Scientist: The target is a threonyl/alanyl tRNA synthetase SAD domain-containing protein, with this sequence: MTQALYLTGVLAAEVEVLDCTSCEDGRFAIRLSATPFHPQGGGQPSDKGSIAEVEVVHVAIEQGEIIHYSSQPVALGAALAKVDLNTRNYHSRLHSAGHLIAHVMHLFGWQAIKAQHWPSDARVQFIPLDTAQQLDGETLQQQCSHYIQANLPTHLHQHADGFREISFGEFPAFPCGGTHVTALGDIGSIEIQSYQFKKGKLSVSYSVAEEVA

The starting minibinder has this sequence: NRERLQALSPDEKFAYVSRRSREIKVQYGAQLSERELQKLFAELYREVYGPVFDRATAGEEEDDKFHYYPAN

Predicted structure:
């Protein structure tokens, strides 16, 4: 079982390449003893980077194993695994932005039910609670900007059963299914791109700037 | 008991869904595919939010990016 170093925030590590198998699509499936790469999950795309200087283009959990897909074969044994920081930061900002949107909407009586935090296709979907109040994308954007400017810290909560939660400032904790900023100011600005209520569901599309601070 | 769950306050529903989501992930996370886990999470939301959830999800198709949003 691959050690999940990505849960600790490590971006590079010396690891052991345990297996490298060619795939029908021309890529190579690689297993590691430990990995700094965050696999696709929690509504967040996988990390990218390199193993022994060979490009890693995708990482996924398949049948309980973390599989790294590379463009070229990698030799078994000791290797340096490195995560691309810009990709990690962009995904983390998108993921944290989505949860901030969810927390803000909850204050107005909307419960998040589904989300994806994908570049160019980031969305959070809500159902109304009995206390739901009408607002709009502009108001939501202003509310999010308030918390970002306040730069609320991110707190990690580790549980004995291995379950991990994260909270932003005094907002309720939420499960840690991906990577997040260390404080909300690191998100930068959030743009609410659409805000539409149809057939009992509110859909909110959003983006964050691609620029790194 | 759905009636008891649906009568909870918003904060109580939030806490219940969070706790149950954690229990499901811990118990079944290594055994079930992501798609199968999402079905369990959908059932949990239906238990707690009832017809409001059913209306919001009626007629939806699954896709590759489909992802249940944990209680928070």
């Amino acid at each position: 079982m691959t050690q999940a170093l990505y849960l600790t925030g490590v971006l590079a590590a010396e690891v052991e390449v345990l297996d490298c198998t060619s795939c029908e699509d021309g890529r190579f499936a690689i297993r590691l003893s430990a990995t700094p790469f965050h696999p696709q999950g929690g509504g967040q795309p996988s990390d990218k980077g390199s193993i022994a200087e060979v490009e890693v283009v995708h990482v996924a959990i398949e049948q309980g194993e973390i599989i790294h897909y590379s463009s070229q074969p990698v030799a078994l044994g000791a290797a340096l695994a490195k995560v691309d920081l810009n990709t990690r930061n962009y995904h983390s900002r998108l993921h944290s932005a989505g949860h901030l949107i969810a927390h803000v909407m909850h204050l107005f009586g909307w419960q998040a039910i589904k989300a994806q935090h994908w570049p160019s296709d980031a969305r959070v979907q809500f159902i109304p609670l009995d206390t739901a109040q009408q607002l709009d994308g502009e108001t939501l954007q202003q509310q999010c900007s308030h918390y970002i400017q306040a730069n609320l810290p991110t707190h990690l909560h580790q549980h004995a059963d291995g379950f991990r939660e994260i909270s932003f400032g005094e907002f309720p904790a939420f499960p840690c299914g991906g990577t997040h900023v260390t404080a909300l100011g690191d998100i930068g600005s959030i743009e609410i791109q659409s805000y539409q209520f149809k057939k009992g569901k509110l859909s909110v599309s959003y983006s964050v700037a691609e620029e790194v601070a | 008991n759905r009636e008891r769950l649906q009568a909870l306050s918003p904060d109580e529903k939030f806490a219940y869904v969070s706790r149950r989501s954690r229990e499901i992930k811990v118990q079944y996370g290594a055994q079930l595919s992501e798609r199968e886990l999402q079905k369990l999470f959908a059932e949990l939301y239906r238990e707690v939010y009832g017809p409001v959830f059913d209306r919001a999800t009626a007629g939806e198709e699954e896709d590759d990016k489909f992802h249940y949003y944990p209680a928070n």

Where do they meet?

Colleague: Every structure and binding effect we discuss is computed, not measured. The binder's C-terminal loop runs along the target strand from Q111 to Q116. Its helices 3 and 4 cover the target's I113 and I127, while helix 2 lies against the target's H159, D161 and F163.

Scientist: The first round is K65R. This binder loop lysine touches target Q116 and W118 and pairs with D121. Tell me whether the variant gains or loses predicted affinity.

Colleague: Neither, so the starting design remains our reference, the best so far. Arginine keeps the Q116 and W118 contacts but loses the salt bridge, which may therefore matter little.

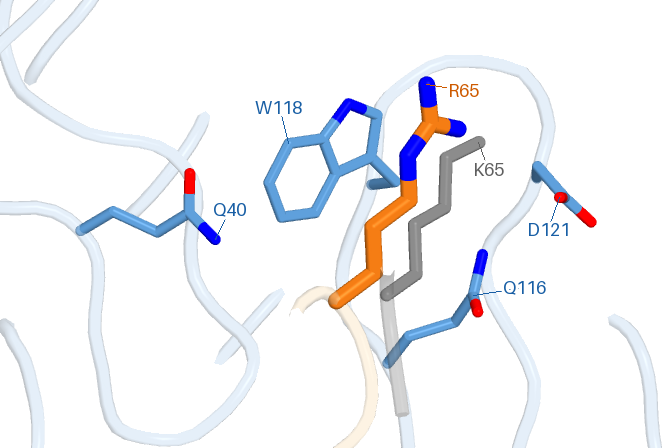
Binder mutation K65R, with the old side chain gray, the new one orange, and target Q40, Q116, W118 and D121 blue. Dashes in these pictures mark polar contacts in a single prediction; the text follows the consensus of the predictions, so the two can differ.

Scientist: A56R replaces a helix 4 alanine resting against target K201. Might the variant be expected to bind more poorly?

Colleague: Yes, much poorer binding is expected. Arginine only grazes target K199, and binder Y45 and Y49 lose their hydrogen bonds to the strand. The long side chain probably fits badly and disturbs its neighbours.

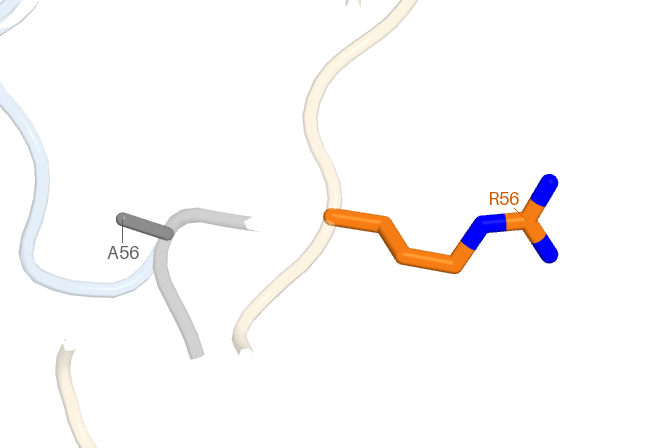
A56R, with the old binder laid onto the new pose.

Scientist: Binder loop residue E60 pairs with target K114 and K201, A71 has no lasting contact, and N72 brushes target H99, F174 and P175. Is binding predicted to improve with E60G/A71L/N72D?

Colleague: No, it is about the same. G60 and L71 make no lasting contact, while D72 hydrogen-bonds to the backbone of target G177. Binder E62 takes over the pairing with K114, perhaps compensating for E60.

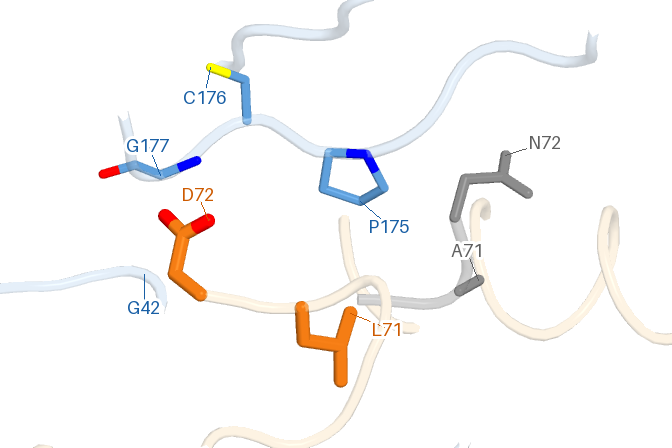
N72D and A71L near target G42, P175, C176 and G177, with the old binder overlaid on the new pose.

Scientist: S21V/K65R/F66E revisits K65 and changes S21, a helix 2 residue without a regular partner, and F66, which lies against target K114. Is predicted binding weaker or stronger?

Colleague: Stronger, and this becomes the reference. V21 meets target P175, R65 keeps the lysine's partners, and E66 forms salt bridges with target K114 and R123. Binder D63 also pairs with R123. Both charge matching and added nonpolar contact could help, but no single mutation can be credited.

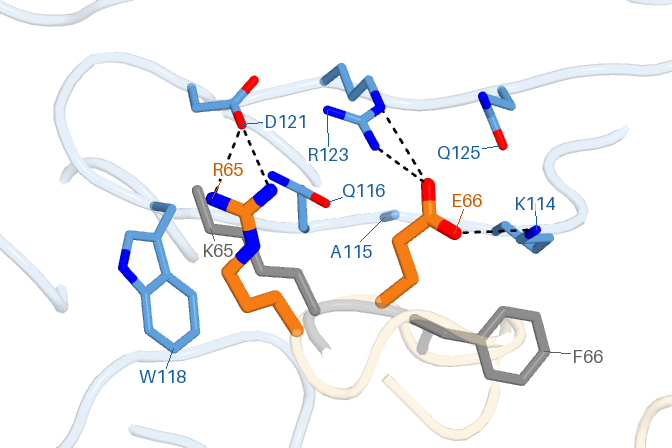
K65R and F66E among target K114, Q116, W118, D121 and R123.

Scientist: In helix 3, binder Y45 touches target I113 and hydrogen-bonds to the A112 backbone. In the loop, D64 skims target Q40. Should Y45Q/D64E weaken or strengthen the association?

Colleague: It is predicted to strengthen it, so both mutations are carried forward. Q45 still touches I113 and now hydrogen-bonds to that residue's backbone, while E64 remains peripheral. Binder N72 gains a backbone bond to target G177. Glutamine's amide may suit the strand edge better, though its effect is not isolated.

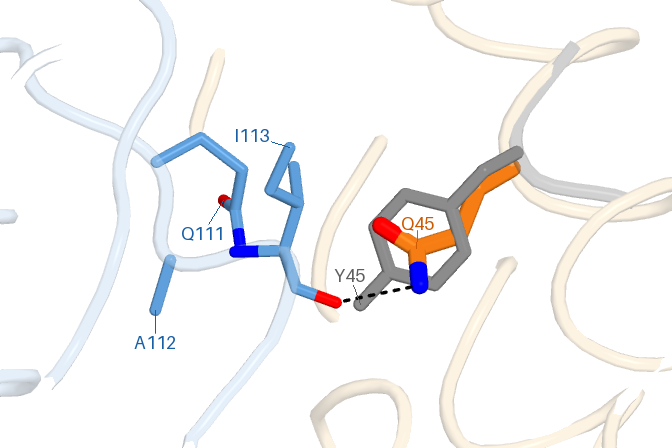
Y45Q beside target Q111, A112 and I113.

Scientist: K25V/E66D changes a helix 2 lysine touching target F163 and shortens the acid paired with K114 and R123. Tell me whether modelled affinity rises or falls.

Colleague: Neither, and the reference stands. V25 still reaches F163 and D66 keeps both salt bridges, so the shorter side chains apparently suffice.

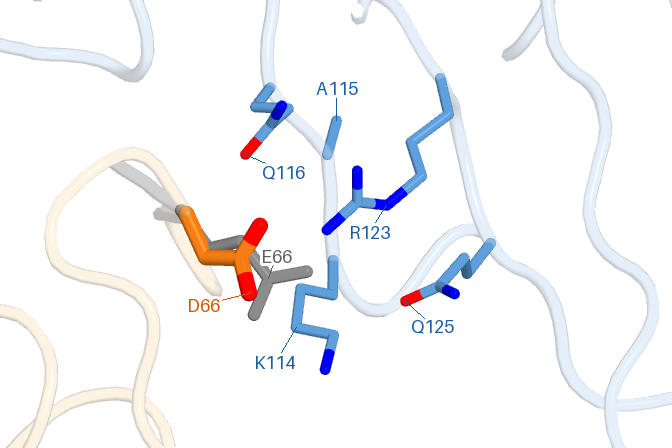
E66D with target K114, Q116 and R123.

Scientist: Binder V52, in helix 4, sits against target I127. Might V52L be expected to bind more poorly?

Colleague: No, similar binding is expected, and the mutation is not kept. Leucine only brushes target I127 and P128, while binder R55 gains contact with target K199 and G200. These changes may cancel.

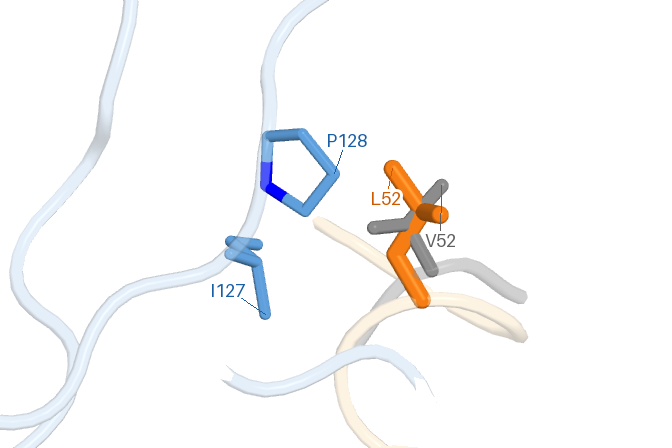
V52L next to target I127 and P128.

Scientist: Binder loop residue H67 touches target G42 and G43 and shares a backbone hydrogen bond with A115, while binder P70 meets target P175. Does H67L/P70F give better predicted binding?

Colleague: No, about the same, so the reference holds. L67 loses its backbone bond and lies against target K114 to Q116, R123 and Q125. F70 gains a backbone bond with target I113. The loop seems to exchange one arrangement for a comparable one.

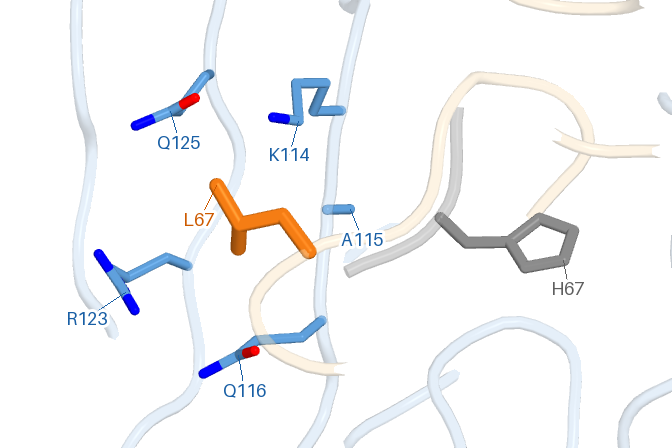
H67L near target K114, A115, Q116, R123 and Q125, with the old binder overlaid on the new pose.

Scientist: Binder F53, in helix 4, covers target I113. Weaker or stronger with F53R?

Colleague: Far weaker, by prediction. Arginine leaves I113 and makes only glancing contact with target K199 and K201, and binder A56 loses K201. Uncovering a hydrophobic residue while bringing positive charge near lysines is the likely cost.

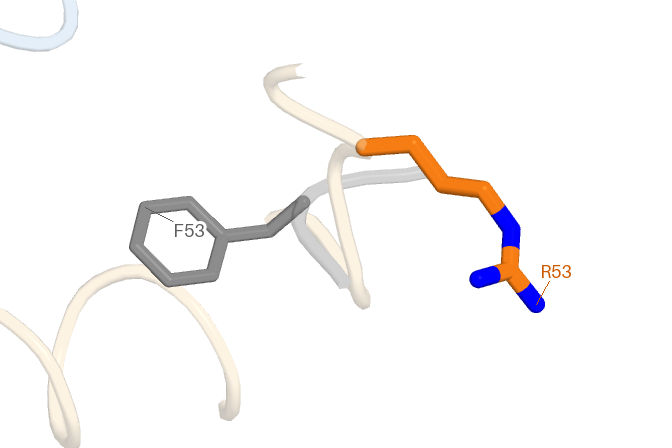
F53R, with the old binder superimposed on the new pose.

Scientist: E66A removes the binder acid that touches target Q116 and pairs with K114 and R123. Does it weaken or strengthen the modelled association?

Colleague: It does neither, and E66 stays. Alanine still touches K114 but forms no salt bridges. Those bridges thus look dispensable, which cautions against crediting them for the earlier gain.

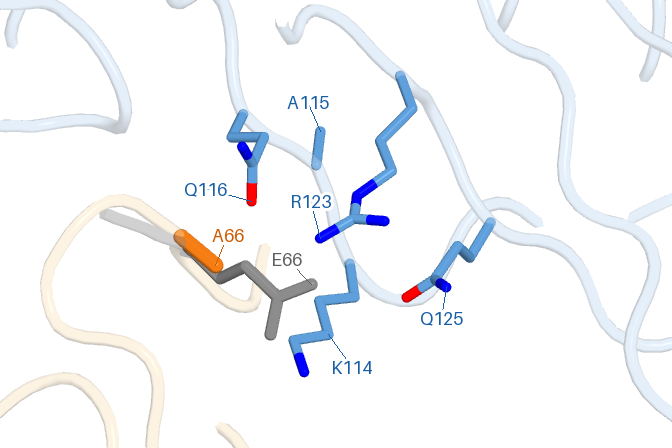
E66A facing target K114, Q116 and R123.

Scientist: Binder Y49, in helix 3, hydrogen-bonds to target Q111 and touches I127 and L129. Y49L/A56W/R65V changes it along with A56, against target K201, and R65, against Q116, W118 and D121. Tell me whether affinity is gained or lost.

Colleague: A large loss is predicted, and the binder cannot be placed reliably, so its new contacts are unknown. Tryptophan may crowd position 56, and losing the tyrosine may hurt too, but the effects cannot be separated.

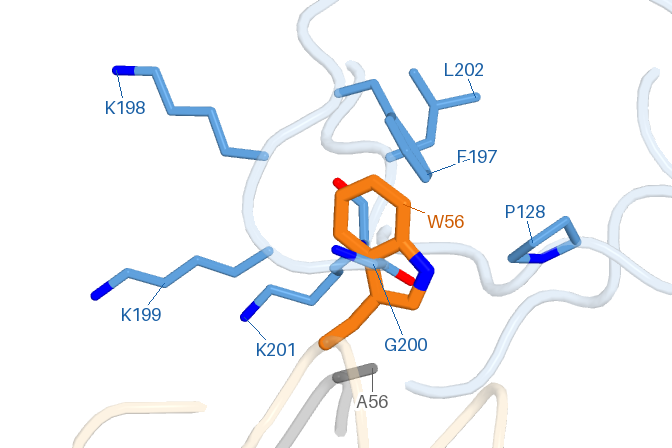
A56W laid onto the earlier design's pose, near target P128 and F197 to L202.

Scientist: E60I/E64T removes two binder loop acids, the first paired with target K114 and K201, the second grazing Q40. Might poorer binding be expected?

Colleague: Yes, poorer binding is expected. I60 only skims K201, and T64 stays marginal. The lost salt bridges may matter here. E60G was tolerated in an earlier combination, but there binder E62 stepped in.

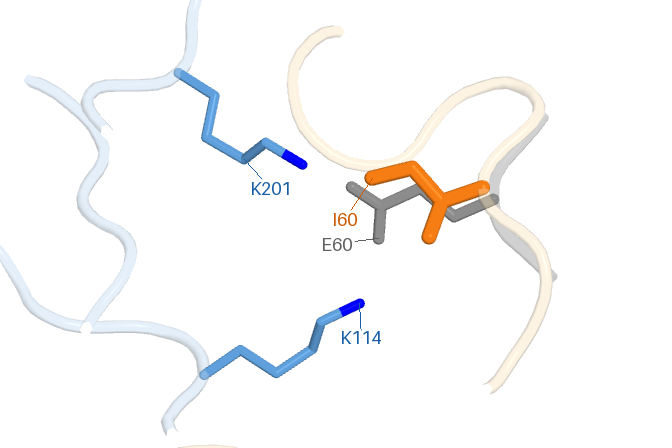
E60I with target K114 and K201.

Scientist: Binder loop residue Y69 nestles against target A102, A112 and I113, bonding to the I113 backbone. Is predicted binding better with Y69F?

Colleague: No, about the same, so tyrosine stays. Phenylalanine preserves those contacts and also touches target H99. The ring and backbone, rather than the hydroxyl, probably do the work.

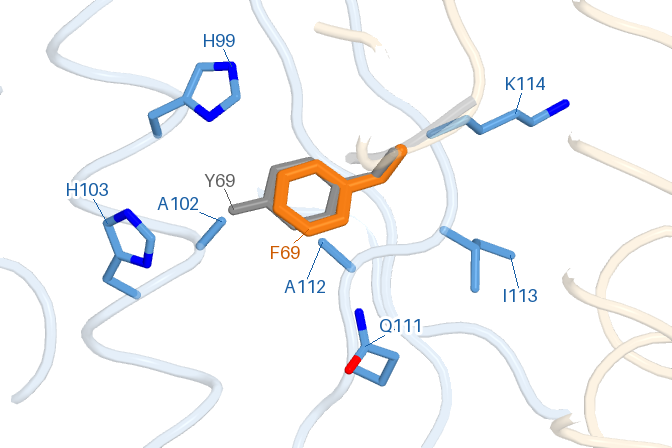
Y69F among target H99, A102, A112 and I113.

Scientist: S18I/A56E changes a helix 2 serine just reaching target P175 and the alanine beside target K201. Weaker or stronger?

Colleague: Much weaker in the prediction. I18 settles against P175 and E56 still touches K201, so the contacts do not explain it. However, every variant enlarging A56 has fared badly, which suggests limited room there.

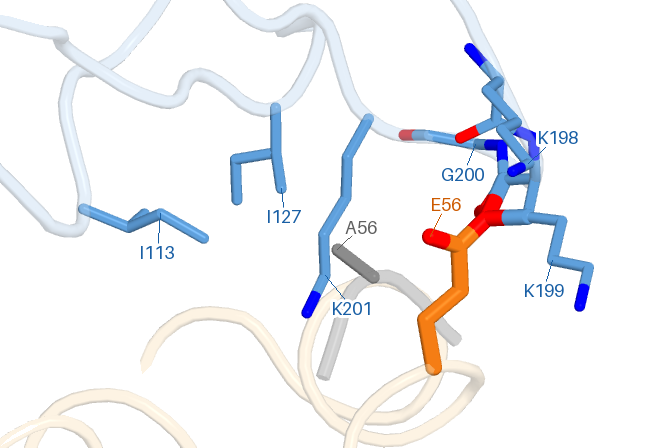
A56E with target I113, I127 and K198 to K201.

Scientist: Y49Q/E66Y replaces the tyrosine contacting target Q111, I127 and L129, and the acid paired with K114 and R123. Should it weaken or strengthen the association?

Colleague: It is predicted to weaken it greatly, and the binder shifts. Q49 retains only I127, Y66 lies against the target without salt bridges, and binder Q45 loses target I113. Since E66A was tolerated, losing Y49 is the likelier cause, though bulk at 66 could contribute.

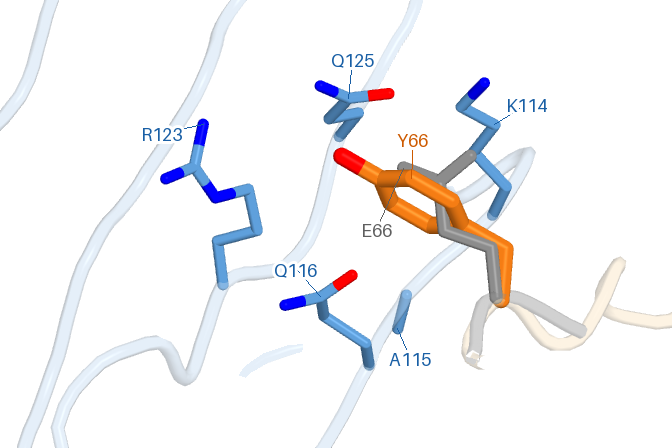
E66Y against target K114, A115, Q116 and R123.

Scientist: Binder R65 touches target Q116 and W118 and pairs with D121, while the terminal N72 hydrogen-bonds to target H99 and G177. Tell me whether R65H/N72S gains or loses predicted affinity.

Colleague: Neither, so the reference is unchanged. H65 keeps Q116 and W118, and S72 keeps the H99 bond. The lost links to D121 and G177 appear nonessential.

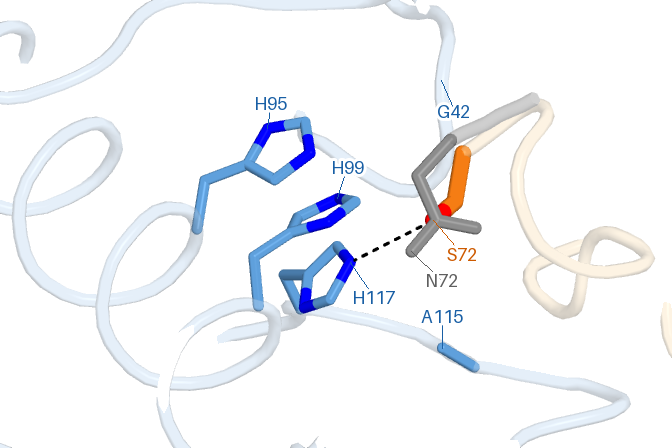
N72S near target G42, H95, H99 and H117.

Scientist: H67G strips the side chain from the binder residue touching target G42 and G43 and bonding to A115. Might this variant be expected to bind more poorly?

Colleague: No, better binding is expected, and it becomes the reference. Glycine gives up G42 and G43 but keeps the A115 backbone bond, and the backbone of binder N72 now bonds to target H95 and H99. Glycine's small size and flexibility may let the loop settle more comfortably.

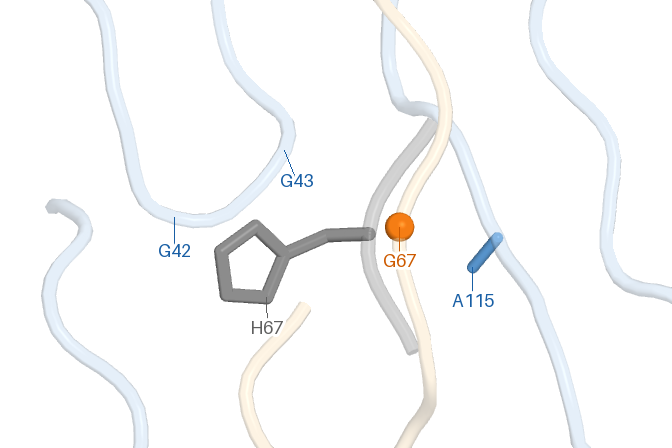
H67G beside target G42, G43 and A115.

Scientist: In helix 2, binder R22 pairs with target D161 and touches H159 and F163, and binder K25 also meets F163. Does predicted binding improve with R22F/K25V?

Colleague: No, it is far worse. F22 touches target D161, G162 and F163 but cannot form the salt bridge, although binder R19 picks one up. Binder V21, V25 and V26 lose their target contacts. K25V was tolerated in an earlier pair, which points toward R22F without proving it.

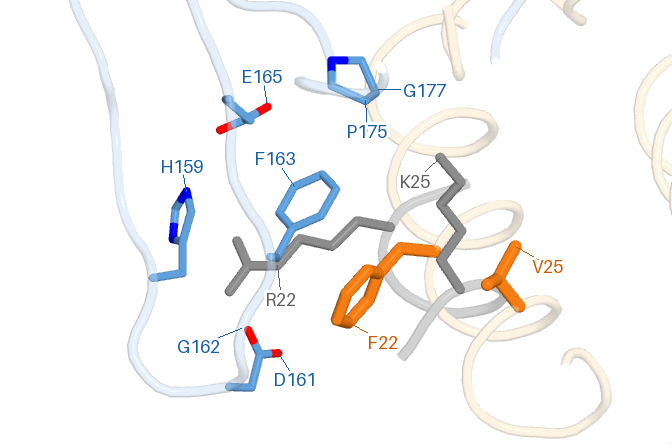
R22F and K25V with target H159, D161, F163 and P175.

Scientist: Which design comes out best overall?

Colleague: The one carrying S21V/Y45Q/D64E/K65R/F66E/H67G. It is predicted to bind far better than the start, with a confidently modelled interface. Its sequence is: NRERLQALSPDEKFAYVSRRVREIKVQYGAQLSERELQKLFAELQREVYGPVFDRATAGEEEDEREGYYPAN

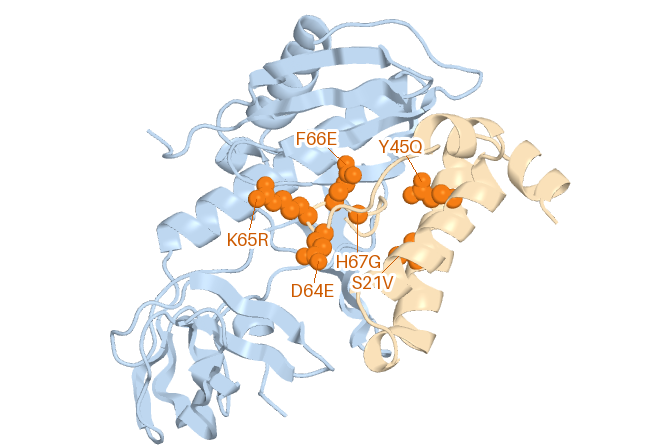
The final complex, with the target pale blue, the binder pale orange, and side chains that differ from the start as orange spheres.

Scientist: So what does this target want from a binder?

Colleague: The predictions favor hydrophobic cover over target I113 and I127, supplied by the binder's aromatic F53 and Y49, with an aliphatic residue at 52 and a small alanine at 56. They also favor hydrogen bonds to the target strand's backbone, from glutamine at 45 and from the main chain of glycine at 67 and an aromatic residue at 69. On helix 2, the favored combination places arginine at 22 by target D161 and valine at 21 by target P175. An acid at or near binder position 60, facing target K114, seems worth keeping.

Binder positions 65, 66 and 72 accept several side chains, so not every salt bridge or hydrogen bond is needed. The predictions argue against enlarging A56 or putting arginine at 53 and, less directly because the evidence comes from combined mutations, against removing the ring at 49 or the charge at 22.